# Mutating an antibody against a Bacillota replicase

Our target was a replicase from Bacillota, or possibly one domain of it. The site combined helices and loops, with aromatic side chains lying among charged ones.

The target sequence: MGMDIYVGARGSGKTATLIKKSAETGAYILVATKFQAHAVYKQAKEMEYDIPFPLTVSEFFTRDKYFDNSYMKDHGLLIDELRSVLDIAFCGIPIHGATLNLDSLTDIKYLNPDERVSAVDESEQE

The starting antibody Fv: VH: QVQLVQSGAEVKKPGSSVKVSCKASGGIFSRFVISWVRQAPGQGLEWMGRIIPSNGTANYAQKFQGRVTITADKSTSTAYMELSSLRSEDTAVYYCARFLGQSSPYYRFLEYWGQGTLVTVSS VL: DIQMTQSPSSVSASVGDRVTITCRASQGKNITVAWYQQTPGKAPKLLIYAADMLESGVPSRFSGSGSGTDFTLTISSLQPEDFATYYCQQGYDEPLTFGPGTKVDIK

Predicted starting complex, target first:
């Protein structure tokens, strides 16, 4: 079980793919802003998926005493708009580059306008 | 679609106990957070407490501490609220409701509600 | 505990009127609220959460605003189905607390 990276143009179904994963696994979707959390949750309801309410980066680092940390550790995270999340997490400090080790079995999945159907088919085969 | 269906109305005598059930469907119950809220006739809404079914932890409003017990049975997807030592002022409609989320003060809001259970306490 | 107040306690209004209801928390930092609509004999219905986020299926004539300890629900053009009691609720800390309600009646 490795970390999947979903890559696609705007409108390629990236967020919808994460919503399906969140509904299936119970993982929280981590987002940069409260507005984005609301938008993702609204999209999930339109898609008829029940997901945990998405977390912002700020909420993640300032979790209060009522947060169920064991639930999150058991179910994990999904990150939507990775660049935006990193920008917030590092206080707007410019990030000039990054590397990924393909040998570590990180799956890179390329999405297109029909990817919602294709990604669902791949997910169901798992 | 998430739905919460509660047990039927009850008439109770002072000093007795009542246990109201709340059966959930349309989601994964162990991922819910369930609150109980009551409303006396002609009055406002009063939060009693909540339960996190995944780990069984409950928290109660201080007013009800010692008299209320909130539990969850994951095998039947059902939450329960038991109120003991009933008095006439406990006559109310009792609602179960699911939080919109469990991880943030910004989302401890009640998105899905049961239909309510009238509990009448009379001698 | 955080006490919630609402103003006004009731309002008499005509179809098409703009109705504004306010809600205030007694204390708190980074507090936010939800707004509920309740018609007689029915469970409350979530309208707005996190001060200004419209719940799915709620008509766009409902809006919320506010920050700090002061919050507002606005109905831009009152409809016949909007006659109800409206409650605010803070989610900042347990015990969760509701305002006393604002009854909206047809004039």
């Amino acid at each position: 079980m490795g970390m999947d990276i979903y890559v696609g143009a705007r409108g390629s179904g990236k967020t919808a793919t994460l919503i399906k994963k969140s509904a299936e696994t119970g993982a929280y979707i981590l987002v940069a802003t409260k507005f984005q959390a609301h938008a993702v949750y609204k999209q999930a309801k339109e898609m008829e998926y029940d997901i945990p309410f998405p977390l912002t980066v700020s909420e993640f680092f300032t979790r209060d005493k009522y947060f169920d940390n064991s639930y999150m550790k058991d179910h994990g995270l999904l990150i939507d708009e990775l660049r935006s999340v990193l920008d917030i997490a590092f206080c707007g400090i410019p990030i000039h580059g990054a590397t990924l080790n393909l040998d570590s079995l990180t799956d890179i999945k390329y999405l297109n306008p029909d990817e919602r159907v294709s990604a669902v088919d791949e997910s169901e085969q798992e | 679609q998430v739905q919460l269906v509660q047990s039927g109305a009850e008439v109770k005598k002072p000093g007795s106990s009542v246990k109201v059930s709340c059966k959930a469907s349309g989601g994964i119950f162990s991922r819910f957070v369930i609150s109980w809220v009551r409303q006396a006739p002609g009055q406002g809404l009063e939060w009693m407490g909540r339960i996190i079914p995944s780990n069984g932890t409950a928290n109660y409003a201080q007013k009800f501490q010692g008299r209320v017990t909130i539990t969850a049975d994951k095998s039947t997807s059902t939450a329960y609220m038991e109120l003991s030592s009933l008095r006439s002022e406990d006559t109310a409609v009792y609602y179960c409701a699911r939080f919109l989320g469990q991880s943030s003060p910004y989302y401890r809001f009640l998105e899905y509600w049961g239909q309510g259970t009238l509990v009448t306490v009379s001698s | 505990d955080i006490q919630m107040t609402q103003s006004p306690s009731s309002v008499s209004a005509s179809v098409g009127d703009r109705v504004t209801i306010t809600c205030r928390a007694s204390q708190g930092k980074n507090i936010t609220v939800a707004w509920y609509q309740q018609t007689p004999g029915k469970a409350p219905k979530l309208l707005i959460y996190a001060a200004d986020m419209l719940e799915s299926g709620v008509p766009s004539r409902f809006s919320g605003s506010g920050s700090g300890t002061d919050f507002t629900l606005t109905i831009s053009s009152l409809q016949p189905e909007d006659f109800a009691t409206y409650y605010c609720q803070q989610g900042y800390d347990e015990p969760l607390t509701f305002g006393p309600g604002t009854k909206v009646d047809i004039k």

Every structure and binding outcome here was computed, and nothing was measured at the bench. Numbering runs sequentially along each chain. Antibody residues are marked heavy or light, and unmarked residues are the target's.

## 1. Heavy L100D

We begin in CDR-H3, where heavy L100 rested against Y41 and F53. The short version of the prediction for heavy L100D: likely much worse binding. No reliable pose emerged. Burying a carboxylate against aromatic rings was probably costly.

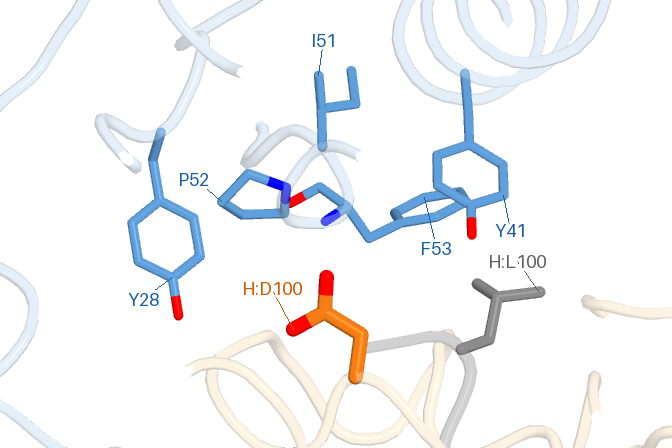
Heavy L100D near Y41 and F53, overlaid on the earlier pose, with the old side chain gray, the new one orange and target residues blue. Each close-up shows one of several predicted models, with close polar atoms joined by dashes; some don't hold up in repeat predictions, and the text doesn't count them.

## 2. Heavy R31D + heavy Q102E + light M53K

Heavy R31, in CDR-H1, hydrogen-bonded to the backbone of A23 and E24 and lay against G26 and Y71. Heavy Q102 grazed Y71, and light M53, in CDR-L2, met K34 and H38. With these mutations, the binder was predicted to bind far less avidly. Again the pose was uncertain, leaving no contacts to assign blame.

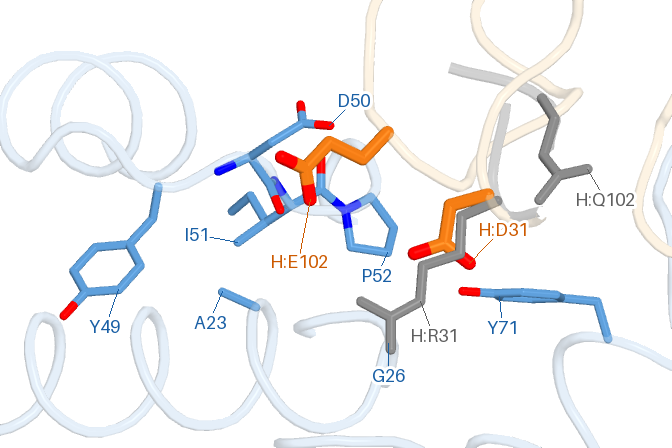
Heavy R31D + heavy Q102E overlaid on the earlier pose, near A23, G26 and Y71.

## 3. Light E94F

Light E94, in CDR-L3, leaned on Y66. Light E94F modified the binder, and its predicted affinity rose. The phenylalanine kept that contact, although heavy R108 lost its own with Y66. A nonpolar side chain presumably suited the tyrosine ring better than a charged one. This became the running best.

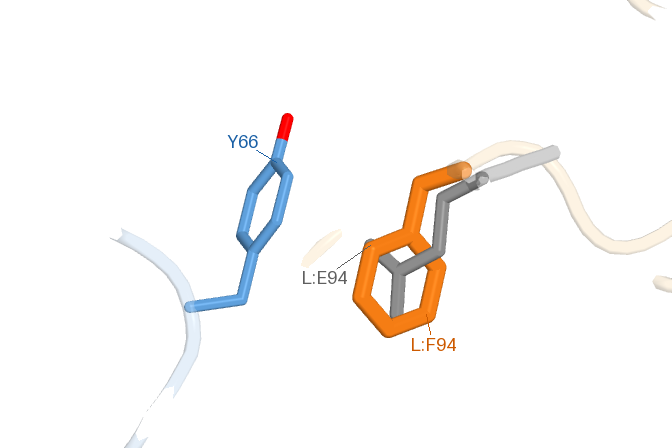
Light E94F beside Y66.

## 4. Heavy R31D + heavy L100S + heavy Q102Y

Heavy R31 held the A23 and E24 backbone, heavy L100 met Y41 and F53, and heavy Q102 now touched Y28. Against the target, this trio made for a much worse binder in the model. The aspartate kept only Y71, the serine hydrogen-bonded to Y41, and the tyrosine found no stable partner. New hydrogen bonds apparently could not replace the lost backbone bonds and nonpolar packing.

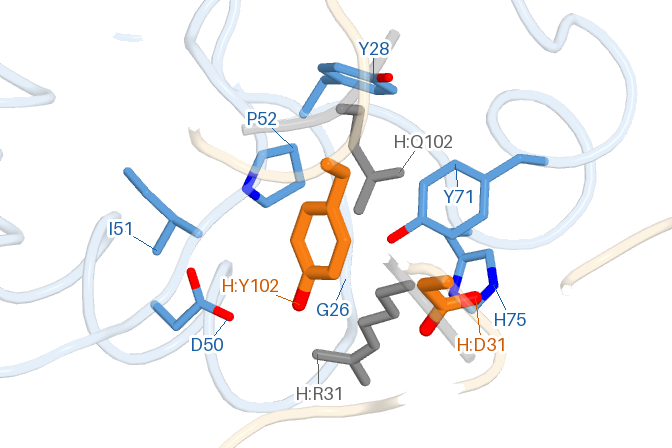
Heavy R31D + heavy Q102Y, with G26, Y28 and Y71 among the target residues.

## 5. Light L54V

Light L54, in CDR-L2, only brushed H38. With light L54V, the binder was predicted to grip about the same. Valine brushed H38 too, suggesting a peripheral position. The running best kept leucine.

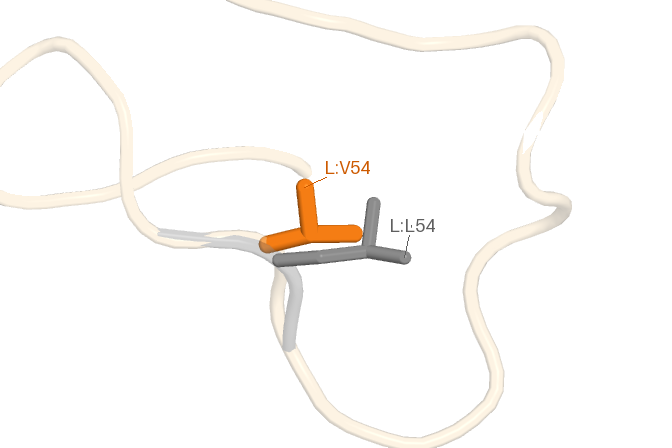
Light L54V, with no target residue close enough to draw.

## 6. Heavy R31G + heavy R98G + light F94M

Besides heavy R31's backbone bonds, this step involved heavy R98's salt bridge to D50 and light F94's contact with Y66. Compared with the running best, it was predicted to reduce affinity. None of the replacements made firm contact, the pose shifted, and heavy L100 left Y41 and F53. Removing both arginines may have unmoored the antibody.

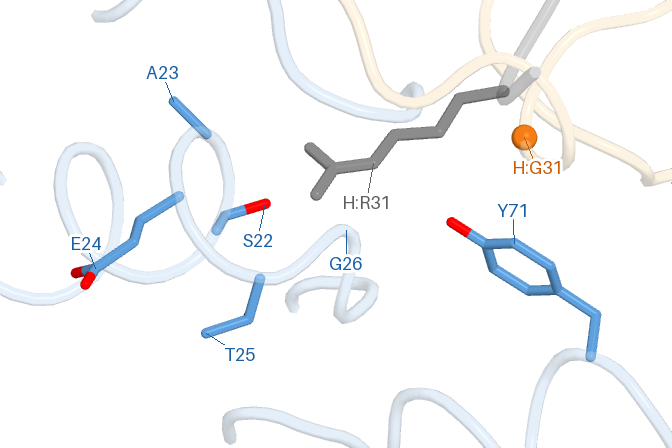
Heavy R31G near A23, E24, G26 and Y71.

## 7. Heavy G27R + heavy S103K + light D93L

These positions made only glancing contacts: heavy G27 with D50, heavy S103 with Y28 and F67, and light D93 with Y66. The short version of the prediction: likely worse binding. Yet the lysine formed a salt bridge to D68, lay against Y28 and Y71, and made a backbone hydrogen bond with F53. The other replacements found no steady partner. The contacts did not explain the decline.

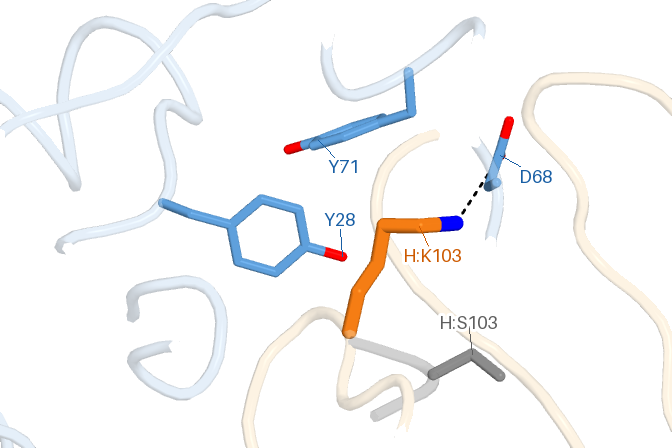
Heavy S103K near Y28, D68 and Y71, with the old binder overlaid on the new pose.

## 8. Heavy Y107V + light Y49N + light D93G

Heavy Y107, in CDR-H3, touched F53 and hydrogen-bonded to E59. Light Y49, a framework residue, bonded to H38 and lay against it and F53, while light D93 skimmed Y66. With these mutations, the binder was predicted to bind less avidly. Valine kept only F53, asparagine kept only the H38 hydrogen bond, and light E55 lost its salt bridge to K45. The smaller side chains perhaps left H38 and F53 poorly covered.

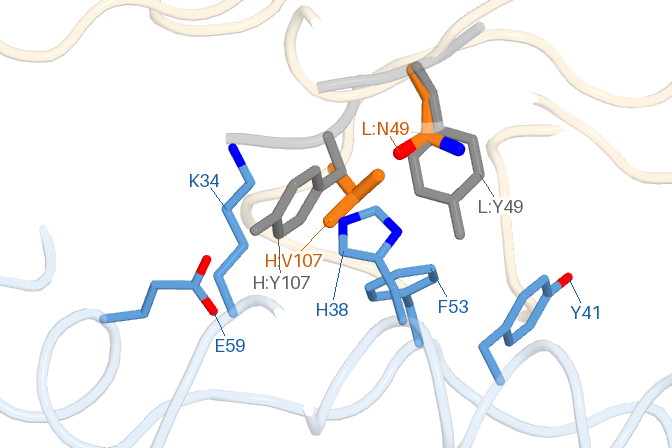
Heavy Y107V + light Y49N around H38, F53 and E59.

## 9. Heavy G101F + heavy P105G + heavy E111Y

Within CDR-H3, heavy G101 sat lightly by Y41, I51, P52 and F53, and heavy P105 met D64 and F67. Heavy E111 hydrogen-bonded to Y41 and formed a salt bridge with K45. The trio modified the binder, and its predicted affinity fell sharply. The phenylalanine merely grazed I51 and F53, and the other replacements lost contact. Broken polar bonds or an altered loop shape could have been responsible.

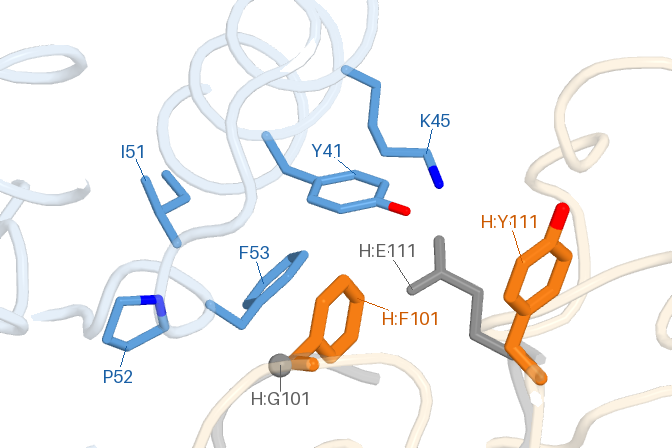
Heavy G101F + heavy E111Y near Y41, K45 and F53.

## 10. Heavy E111K

Here heavy E111, the partner of Y41 and K45, changed alone. Against the target, heavy E111K made for a far worse predicted binder. The lysine lost those bonds and placed its positive charge near K45, probably adding repulsion.

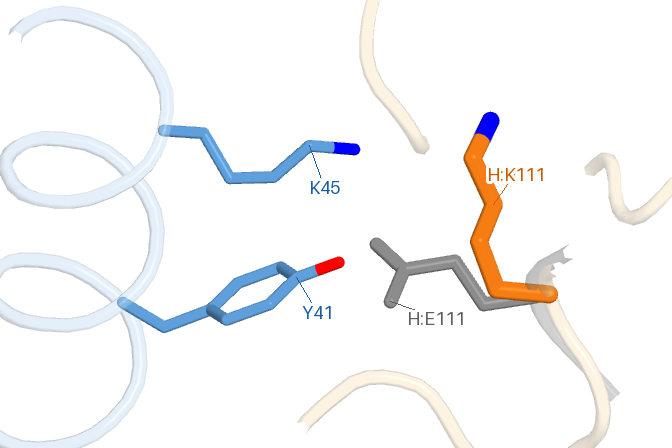
Heavy E111K beside Y41 and K45.

## 11. Heavy L100E + light Y49F + light D52E

Heavy L100 met Y41 and F53, light Y49 met H38 and F53, and light D52, in CDR-L2, formed a salt bridge with K34. With these mutations, the modelled binder gripped much worse. The pose moved: heavy E100 made only faint contacts, light F49 lay against Y41 and F53, and light E52 lost K34. As in step 1, an acid by the aromatic patch was a plausible cause, though not isolated here.

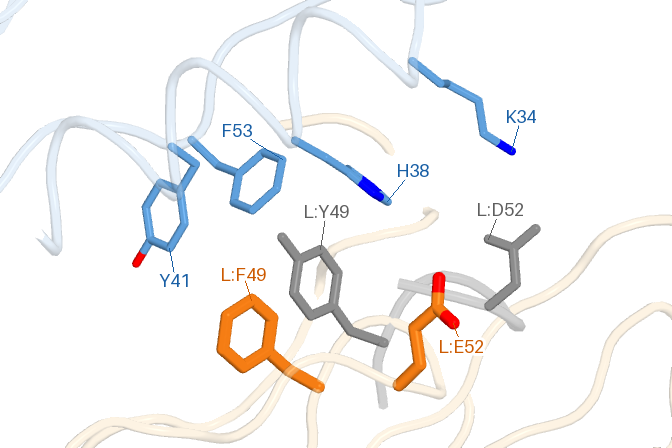
Light Y49F + light D52E near K34, H38, Y41 and F53.

## 12. Heavy G101T + light D52S + light M53K

Heavy G101 skirted Y41 and F53, light D52 paired with K34, and light M53 touched K34 and H38. Compared with the running best, this set was predicted to reduce affinity greatly. Threonine hydrogen-bonded to the F53 backbone, but neither light-chain replacement held K34, and heavy Y107 lost E59. Trading an acid for a base near K34 may have hurt, as may crowding at the glycine's position.

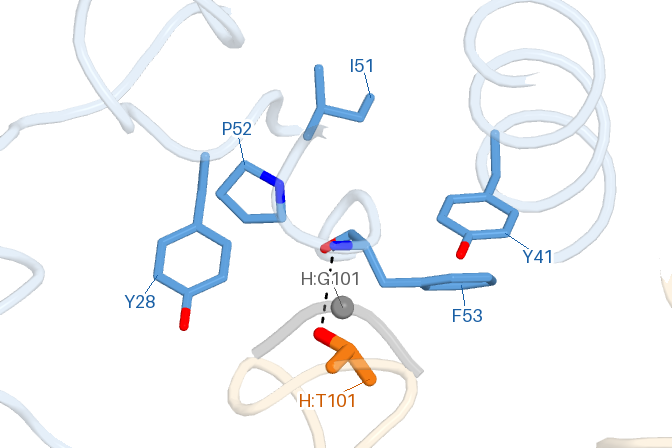
Heavy G101T near Y41, I51, P52 and F53.

## 13. Heavy Y107M + light A50D + light F94M

Heavy Y107 touched F53 and E59, the backbone of light A50 in CDR-L2 bonded to K34, and light F94 met Y66. The short version of the prediction: likely better binding. Heavy M107 gave up E59 but lay against H38 and F53, light D50 hydrogen-bonded to H38, and light M94 kept Y66. Fuller engagement of H38 may explain the gain, though no single mutation could be credited. All three entered the running best.

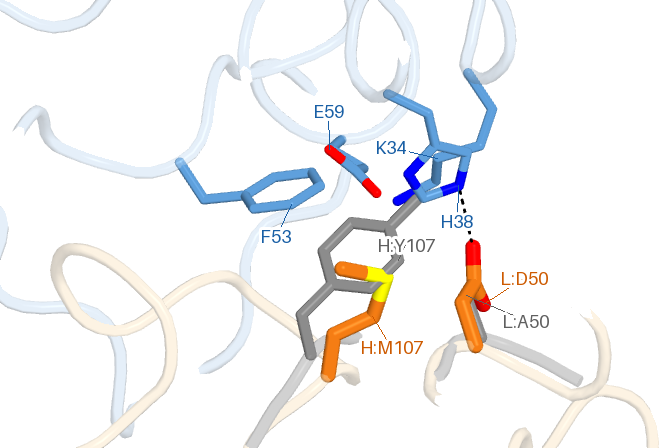
Heavy Y107M + light A50D around K34, H38, F53 and E59.

## 14. Heavy R31Q

Heavy R31 still held the A23 and E24 backbone, alongside G26 and Y71. With heavy R31Q, the binder was expected to bind less avidly. Glutamine kept only Y71. Arginine's reach and charge probably suited the backbone carbonyls at this helix end.

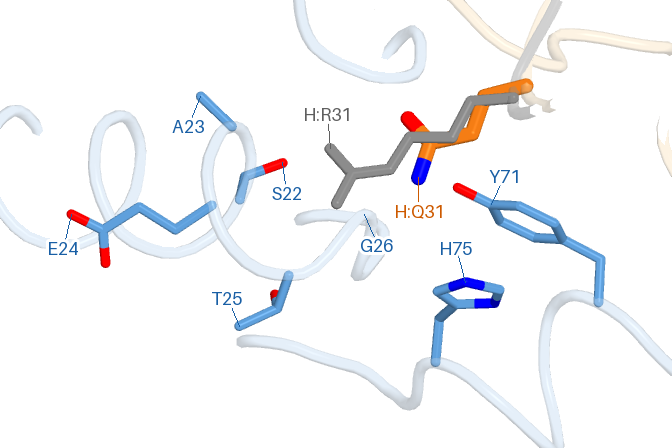
Heavy R31Q near A23, E24, G26 and Y71.

## 15. Heavy E111G

Heavy E111 still linked Y41 and K45. Heavy E111G modified the binder, and its predicted affinity fell steeply. Glycine held neither residue, and heavy G101 lost a backbone hydrogen bond to Y41. Since no positive charge was introduced, the glutamate's own bonds evidently mattered.

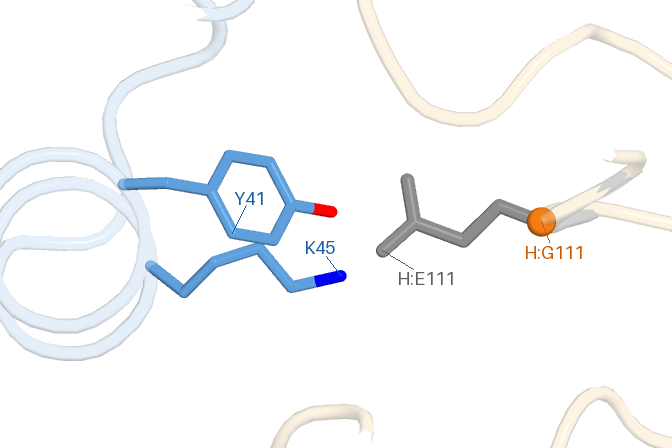
Heavy E111G beside Y41 and K45.

## What the target wants

The best design came from step 13. It differed from the start by heavy Y107M + light A50D + light E94M and was predicted to bind better, with a confidently modelled interface.

Its sequence: VH: QVQLVQSGAEVKKPGSSVKVSCKASGGIFSRFVISWVRQAPGQGLEWMGRIIPSNGTANYAQKFQGRVTITADKSTSTAYMELSSLRSEDTAVYYCARFLGQSSPYMRFLEYWGQGTLVTVSS VL: DIQMTQSPSSVSASVGDRVTITCRASQGKNITVAWYQQTPGKAPKLLIYDADMLESGVPSRFSGSGSGTDFTLTISSLQPEDFATYYCQQGYDMPLTFGPGTKVDIK

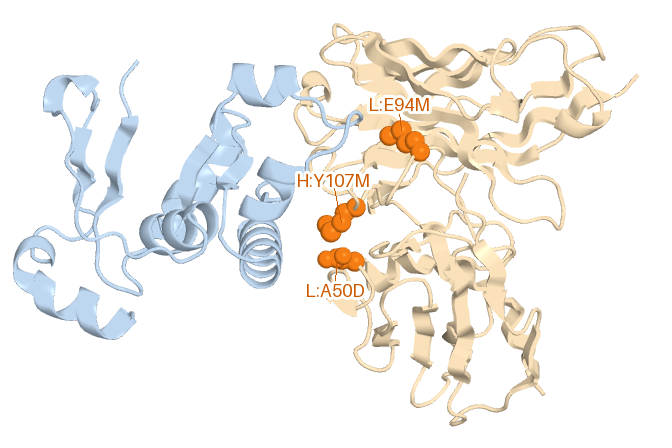
The final complex, with the target pale blue, the binder pale orange and side chains differing from the start as orange spheres.

The predictions favored a nonpolar center: leucine at heavy 100 against Y41 and F53, with heavy M107 and light Y49 covering H38 and F53. Around it, they favored glutamate at heavy 111 for Y41 and K45, arginine at heavy 31 for the A23 and E24 backbone, and a nonpolar side chain at light 94 for Y66. Light D50 supplied a hydrogen bond to H38, though it was tested only in combination. Salt bridges from heavy R98, heavy R108 and light E55 to the target's D50, D64 and K45, respectively, completed the rim.

The predictions argued against acids at heavy 100 and against giving up heavy E111 or heavy R31. More tentatively, they discouraged enlarging heavy G101 or replacing light D52 and light M53 near K34. Throughout, extra contacts alone did not guarantee better predicted binding.